Designing a minibinder against UPF0102 protein DEA97_09160

The starting design is a 63-residue minibinder with this sequence: RRVVSRFSFAQFGALQRIKREVEELGPEVDEDDIAERLRAADFDEEQIGNVLRYVRRAVRARR

Its target is UPF0102 protein DEA97_09160, from Bacteroidota: MMNNIQLGNKGEKEAVDFLIFSGYKIIAKNWKKGKKEIDIIAKKNNTIAFIEVKTRSTDAFMDPAEAVDSKKQRNIIDAAEKYIIEKNLEEDIRFDIITLVKDSNNTRIEHYEDAFRSEPRFNHEY

Predicted structure:
Amino acid sequence: MMNNIQLGNKGEKEAVDFLIFSGYKIIAKNWKKGKKEIDIIAKKNNTIAFIEVKTRSTDAFMDPAEAVDSKKQRNIIDAAEKYIIEKNLEEDIRFDIITLVKDSNNTRIEHYEDAFRSEPRFNHEY
Amino acid sequence: RRVVSRFSFAQFGALQRIKREVEELGPEVDEDDIAERLRAADFDEEQIGNVLRYVRRAVRARR
Repeated sequence: MMNNIQLGNKGEKEAVDFLIFSGYKIIAKNWKKGKKEIDIIAKKNNTIAFIEVKTRSTDAFMDPAEAVDSKKQRNIIDAAEKYIIEKNLEEDIRFDIITLVKDSNNTRIEHYEDAFRSEPRFNHEY
Repeated sequence: RRVVSRFSFAQFGALQRIKREVEELGPEVDEDDIAERLRAADFDEEQIGNVLRYVRRAVRARR
């Protein structure tokens, strides 16, 4: 029987597999800068997606976009800003949610592209 | 509205089996058989193309 740490790693591995089979290139997994973290960073075409992975059962009735609250969204956005600056990225940016929907030993995958957007914290006023 | 893409239980199960086969067989995998199995699992041709590109890369990366 797998321990809880191995079960957590399996869920992110499944999301990585889904992305690869969907034509993405995986750039980073579990990227961290201080307290900021991003589950998966992946690229397809000229777009880099910052991806949050969530697990739920089939019995849950929740909009996956609502499963990542405003505080979590801000944390992901802040982490992505640090990544963008560190890597000097010029690609288009997207924030996604992947939901692993579990039923016994079976998994289905839901991918919500552009699940939330960065909002400007400061506009340049002239 | 947000764009949603998904793999059903059957679709993801089929992909995990193909991944295992690629790991076990390497260059001996049969791409036409894989494509037929993906069509039977209700994947479209774009999705099948993505999987076959993965298969070719995985085979090429082995020594």

Every binding verdict here comes from assessing a predicted interface, so structures and outcomes alike are computed, not measured.

The binder's N-terminal stretch pairs with a target strand: its Val3, Ser5 and Phe7 make backbone hydrogen bonds to target Glu113, His111 and Ile109. From binder helix 1, Phe9 rests on target Asp103 and Asn106 to Arg108, while binder Phe12, Leu15, Gln16 and Lys19 face the target helix bearing Glu14, Asp17, Phe18 and Phe21. Binder helix 3 covers the end of that helix with Asn50 and Tyr54. Each step applies its swaps to the running best, initially this design.

1. For the F7Y/Y54L variant, the predicted verdict is a greatly impaired binder, with no reliable placement on the target. Binder Phe7 normally lies against target Phe18, and binder Tyr54 against target Ile20 and Phe21. An added hydroxyl may suit the first nonpolar site poorly, or leucine may cover too little of the second.

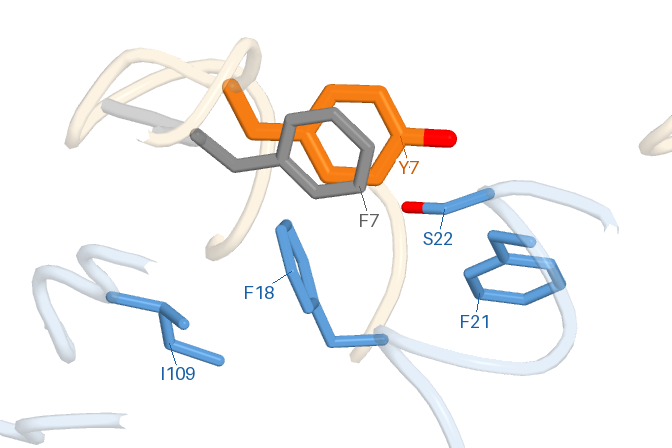
F7Y near target Phe18, Phe21 and Ile109, with the old side chain gray, the new one orange and target residues blue. The close-ups each come from a single predicted structure, whose polar contacts are dashed; some don't hold up in repeat predictions, and the text doesn't count them.

2. R2V/V3E/L15P in the binder is predicted to weaken binding severely. Beforehand, binder Arg2 and Val3 hold target Glu113 to Ala115, and binder Leu15 meets target Phe21; afterward, no dependable complex emerges. Proline may break binder helix 1, and the new glutamate may repel the acidic target loop.

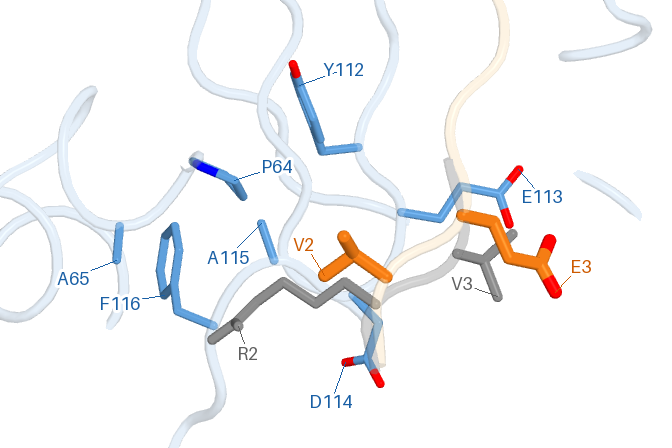
R2V and V3E beside target Tyr112 to Phe116.

3. The R2P/G49A/N50D variant shows poorer predicted binding. Binder Pro2 only grazes the loop where arginine hydrogen-bonds to the backbone of target Ala115. Binder Asp50 trades a hydrogen bond to target Ser22 for a salt bridge with target Lys44, while binder position 49 stays off the interface. The looser hold on the loop may contribute, as may binder Arg57 approaching the like-charged target Lys25.

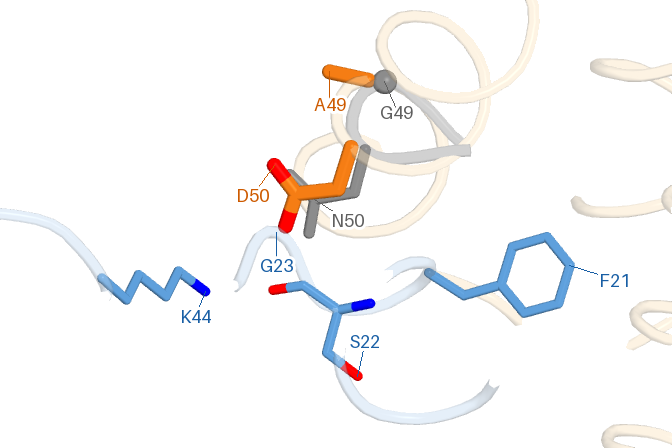
N50D and G49A with target Ser22, Gly23 and Lys44.

4. For S5Y/F9N/F12V, the computed binding call is much weakened relative to the running best, and the binder's position becomes uncertain. The swaps enlarge strand-pairing binder Ser5 and remove two rings, including binder Phe12, which spans target Phe18 and Ile109. Lost nonpolar packing is a plausible cause.

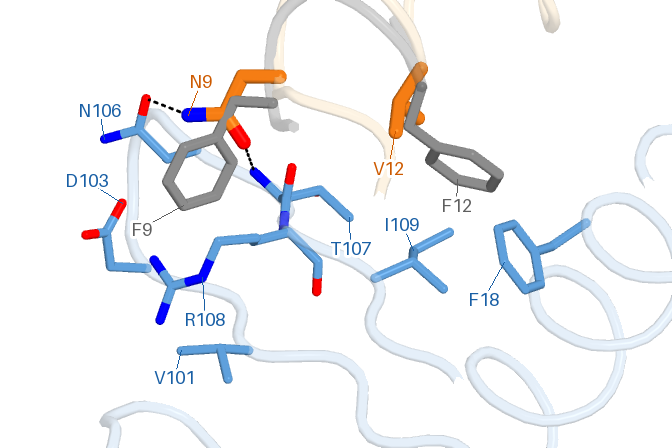
F9N and F12V near target Phe18, Asp103 and Asn106 to Ile109.

5. For V3M/F9Y/F12M, predicted affinity is similar to that of the running best, which is retained. Binder Met3 keeps the backbone bond to target Glu113, and binder Tyr9 keeps phenylalanine's partners. Binder Met12 still reaches target Thr107 and Ile109, though not Glu14 or Phe18. Elsewhere, binder Arg1 gains a salt bridge with target Asp63, and binder Gln16 switches from target Asp17 to Glu14. Bulky replacements seem tolerable, although gains may mask losses.

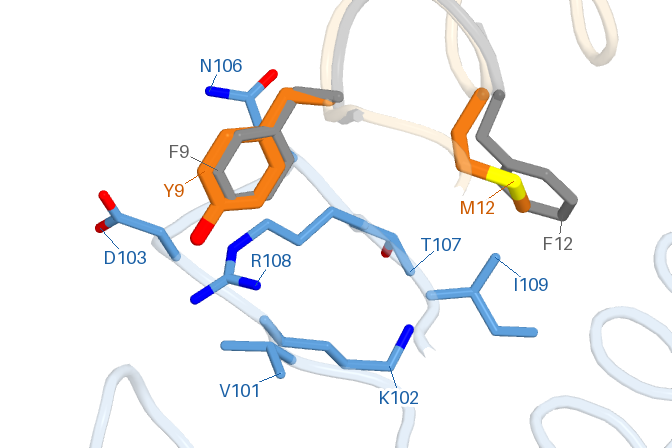
F9Y and F12M against target Asp103 and Asn106 to Ile109.

6. The predicted verdict on R2E/S8V/K19I is a badly impaired binder that cannot be placed reliably. Binder Arg2 reverses charge beside target Asp114, and binder Lys19 loses the amine that pairs with target Asp17. Both changes may clash with the needs of an acidic surface. Binder Ser8 has only a glancing contact to lose.

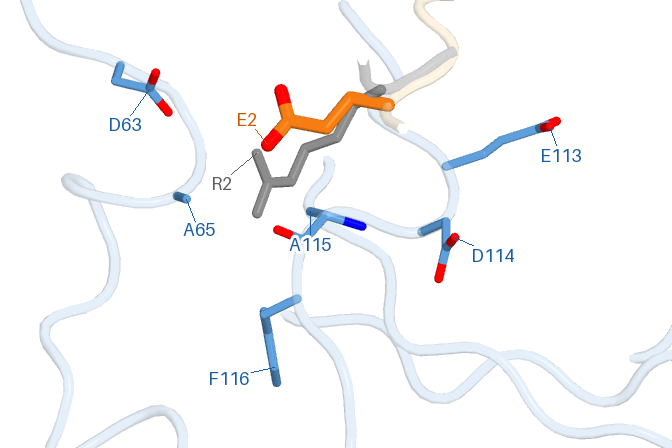
R2E near target Asp63, Glu113 and Asp114.

7. S5N/L15V in the binder is predicted to strengthen binding, and both swaps are carried forward. Binder Asn5 keeps the backbone bond to target His111 and adds a hydrogen bond to target Glu113, plausibly because its amide reaches farther than serine's hydroxyl. The smaller binder Val15 still meets target Phe21. Either swap could supply the gain.

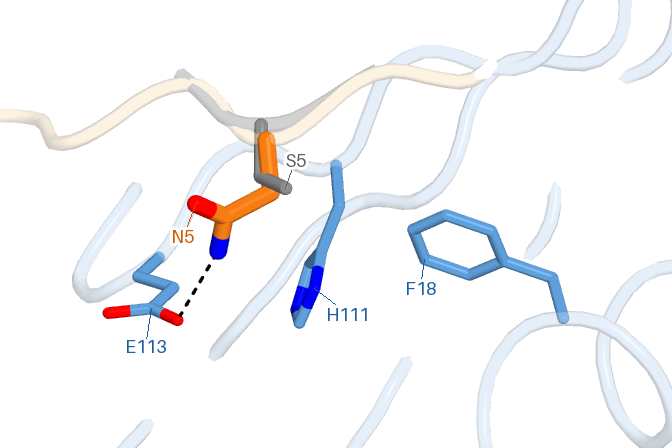
S5N with target Phe18, His111 and Glu113.

8. The Q16T/Y54L variant shows far poorer predicted binding, without a trustworthy bound arrangement. Threonine may be too short to replace the hydrogen bond from binder Gln16 to target Asp17. Y54L also accompanies the loss in step 1, suggesting that the ring over target Ile20 and Phe21 matters, though neither step isolates it.

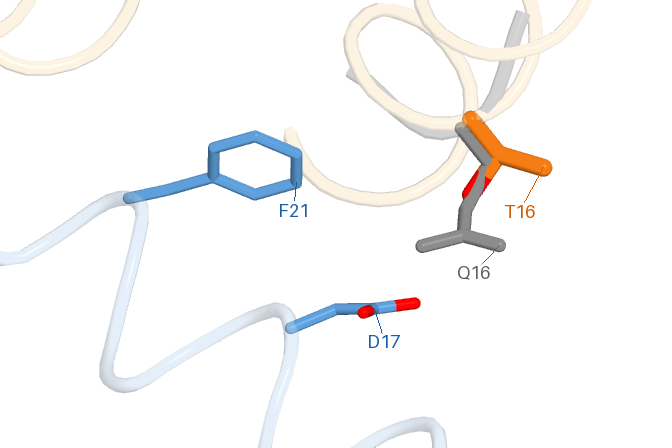
Q16T by target Asp17 and Phe21, with the variant laid onto the earlier design's pose.

9. For N5T/K19V, the computed call is weakened binding relative to the running best. Binder Thr5 keeps the strand pairing and touches target Phe18, but loses the bond to target Glu113. Binder Val19 contacts target Asp17 and Phe21 without lysine's salt bridge. The new packing, and a salt bridge from binder Glu23 to target Lys13, apparently fail to compensate.

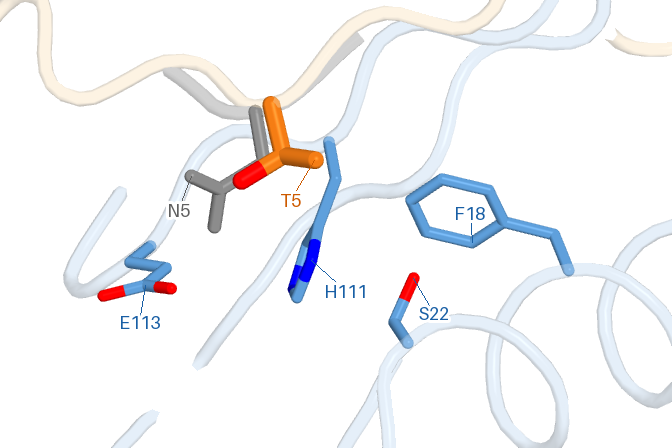
N5T among target Phe18, Ser22, His111 and Glu113.

10. For Q47Y/N50H, predicted affinity is far lower than that of the running best, and no clear docking emerges. Binder Gln47 originally brushes target Phe21, while binder Asn50 sits against target Ser22 and Gly23. Two rings may crowd the end of this target helix.

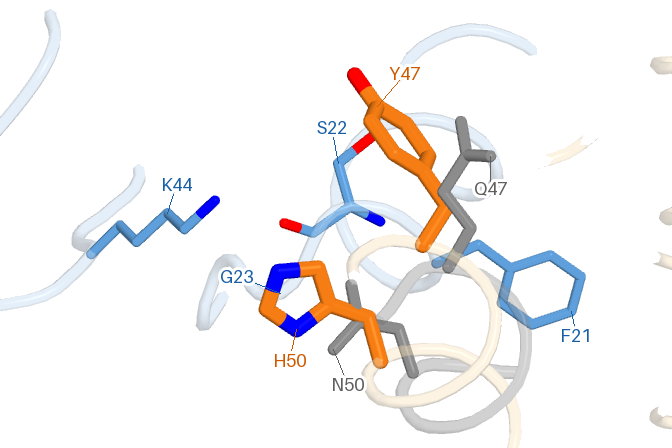
N50H and Q47Y near target Phe21 to Gly23 and Lys44.

11. The predicted verdict on N5L/F9R/F12N is a severely impaired binder with no settled position. Leucine lacks the amide of binder Asn5, and polar side chains replace both helix 1 rings, with binder Arg9 potentially repelling target Arg108. Together with steps 4 and 5, this suggests that binder positions 9 and 12 prefer largely nonpolar bulk.

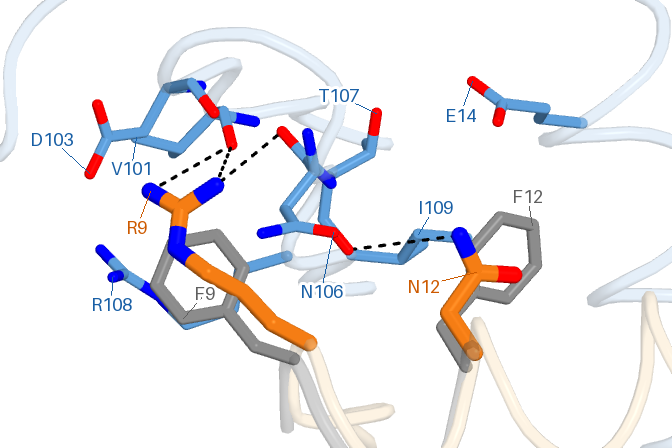
F9R and F12N near target Glu14, Asp103 and Asn106 to Ile109.

12. V3P/V4T/G49A in the binder is predicted to strengthen binding, and all three swaps join the running best. Binder Pro3, which has no backbone NH, leaves target Glu113 for Glu110 and Tyr112. Binder position 4 moves off target Tyr112, and as threonine it hydrogen-bonds to the backbones of target His111 and Glu113. This rearranged pairing probably helps, since binder Ala49 makes no lasting contact.

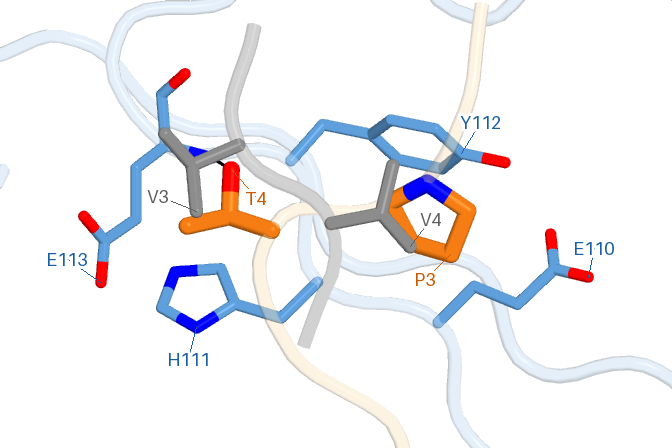
V3P and V4T along target Glu110 to Glu113, with the old binder laid onto the new pose.

13. The R6S/V15A/V59I variant shows better predicted binding and becomes the running best. The swapped residues' own contacts do not explain this: binder Ser6 still skims the target, Ala15 still meets target Phe21, and binder Ile59 stays clear. However, binder Phe12 gains target Asp17 and Phe21, and binder Phe9 gains target Thr58. Perhaps alanine lets helix 1 settle closer.

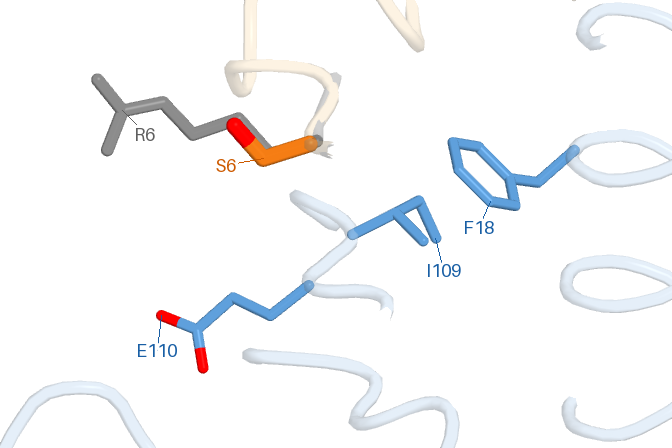
R6S near target Phe18, Ile109 and Glu110.

14. For A15L/Q16E/R53A, the computed call is sharply weakened binding. Binder Glu16 places a negative charge beside target Asp17, where glutamine offers a hydrogen bond, so repulsion is likely. Binder Leu15 still touches target Phe21, but its bulk may explain why binder Phe7, Phe9 and Phe12 each lose some packing. Binder Ala53 gives up a faint contact with target Gly23.

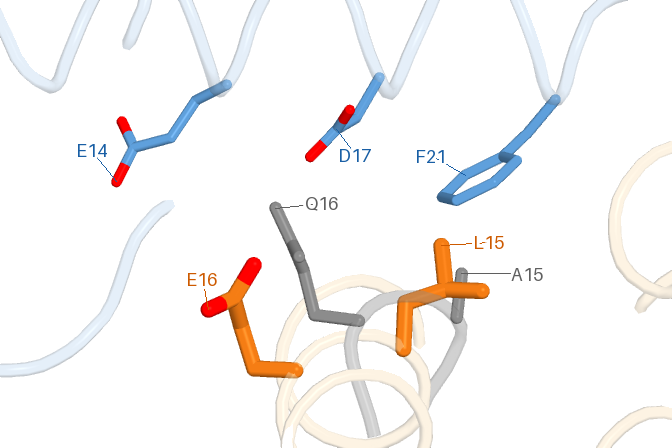
Q16E and A15L facing target Glu14, Asp17 and Phe21.

15. For S8D/N50D, predicted affinity is much lower, and the complex is too uncertain to read. Binder Ser8 originally grazes target Thr107 and Arg108. Binder Asn50 hydrogen-bonds to the backbone of target Ser22, and aspartate lacks its donor group. Adding two acids against an acidic surface may also hurt.

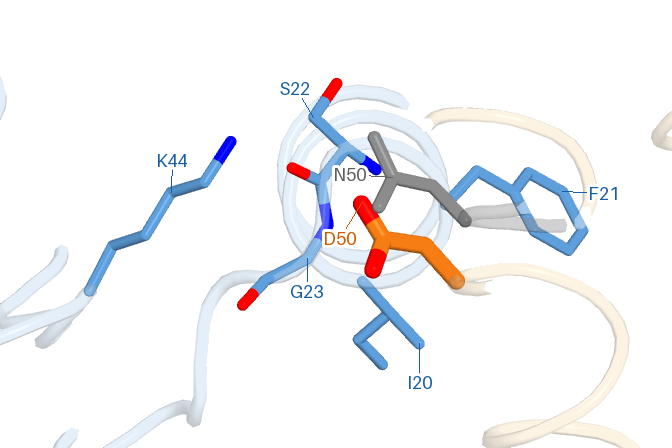
N50D beside target Ile20 to Gly23 and Lys44.

16. The predicted verdict on R1P/N50D is a roughly equivalent binder, so the running best stands. Binder Pro1 lies on target Asp63 and Pro64, whereas arginine engages target Tyr112 and Glu113. Binder Asp50 again exchanges its bond to target Ser22 for a salt bridge with target Lys44. N50D can thus be tolerated, which casts suspicion on S8D in step 15 and R2P in step 3.

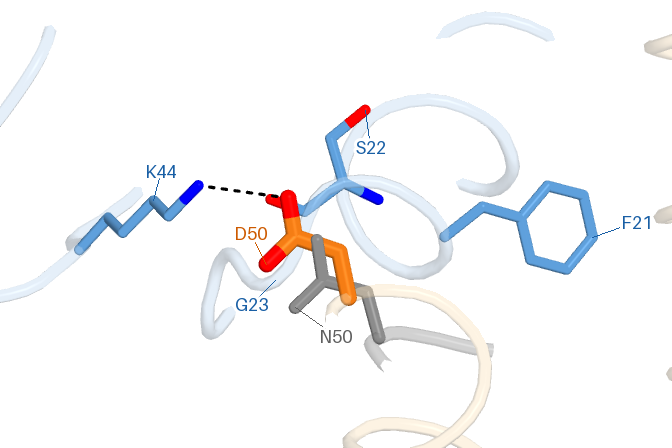
N50D with target Ser22, Gly23 and Lys44.

17. T4V/A15L in the binder is predicted to weaken binding greatly. Binder Val4 still pairs with target His111, but lacks threonine's hydroxyl and loses the bond to the backbone of target Glu113. Binder Leu15 keeps target Phe21 while binder Phe12 loses it, again suggesting crowding. The two effects cannot be separated here.

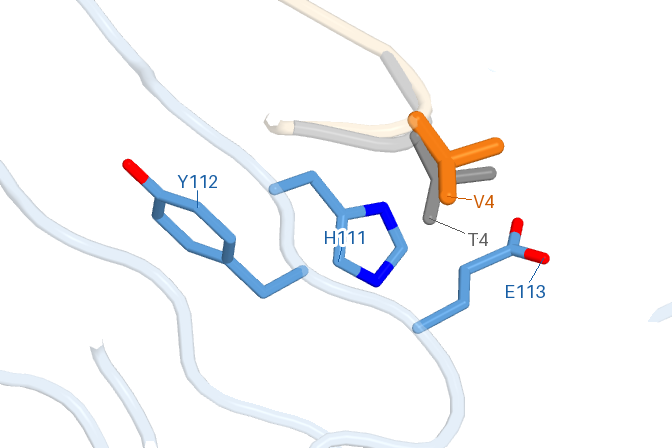
T4V against target His111, Tyr112 and Glu113.

The overall best design comes from step 13. It carries V3P/V4T/S5N/R6S/L15A/G49A/V59I, has a confidently modelled interface and is predicted to bind far better than the start. Its sequence is: RRPTNSFSFAQFGAAQRIKREVEELGPEVDEDDIAERLRAADFDEEQIANVLRYVRRAIRARR

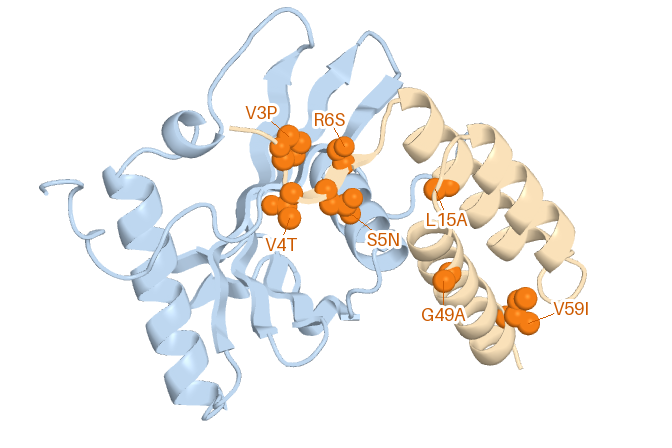
The whole final complex, with the target pale blue, the binder pale orange and side chains that differ from the start as orange spheres.

For this target, the predictions favor a binder strand paired with target Ile109 to Glu113, with proline at binder position 3 and small hydrogen-bonding side chains, threonine and asparagine, at 4 and 5. They favor aromatic binder residues at 7, 9, 12 and 54, covering target Phe18, Phe21 and the neighboring strands, although tyrosine at 9 and methionine at 12 are tolerated in one combination. Binder position 15 appears best kept small, with Gln16 and Lys19 facing target Asp17, and asparagine, or in some settings aspartate, at binder position 50.

The predictions disfavor small or strongly polar replacements for the binder's rings, new acids at its positions 2, 8 and 16, leucine or proline at 15, and rings at 47 and 50. Because every step combines swaps, these single-position preferences remain inferences.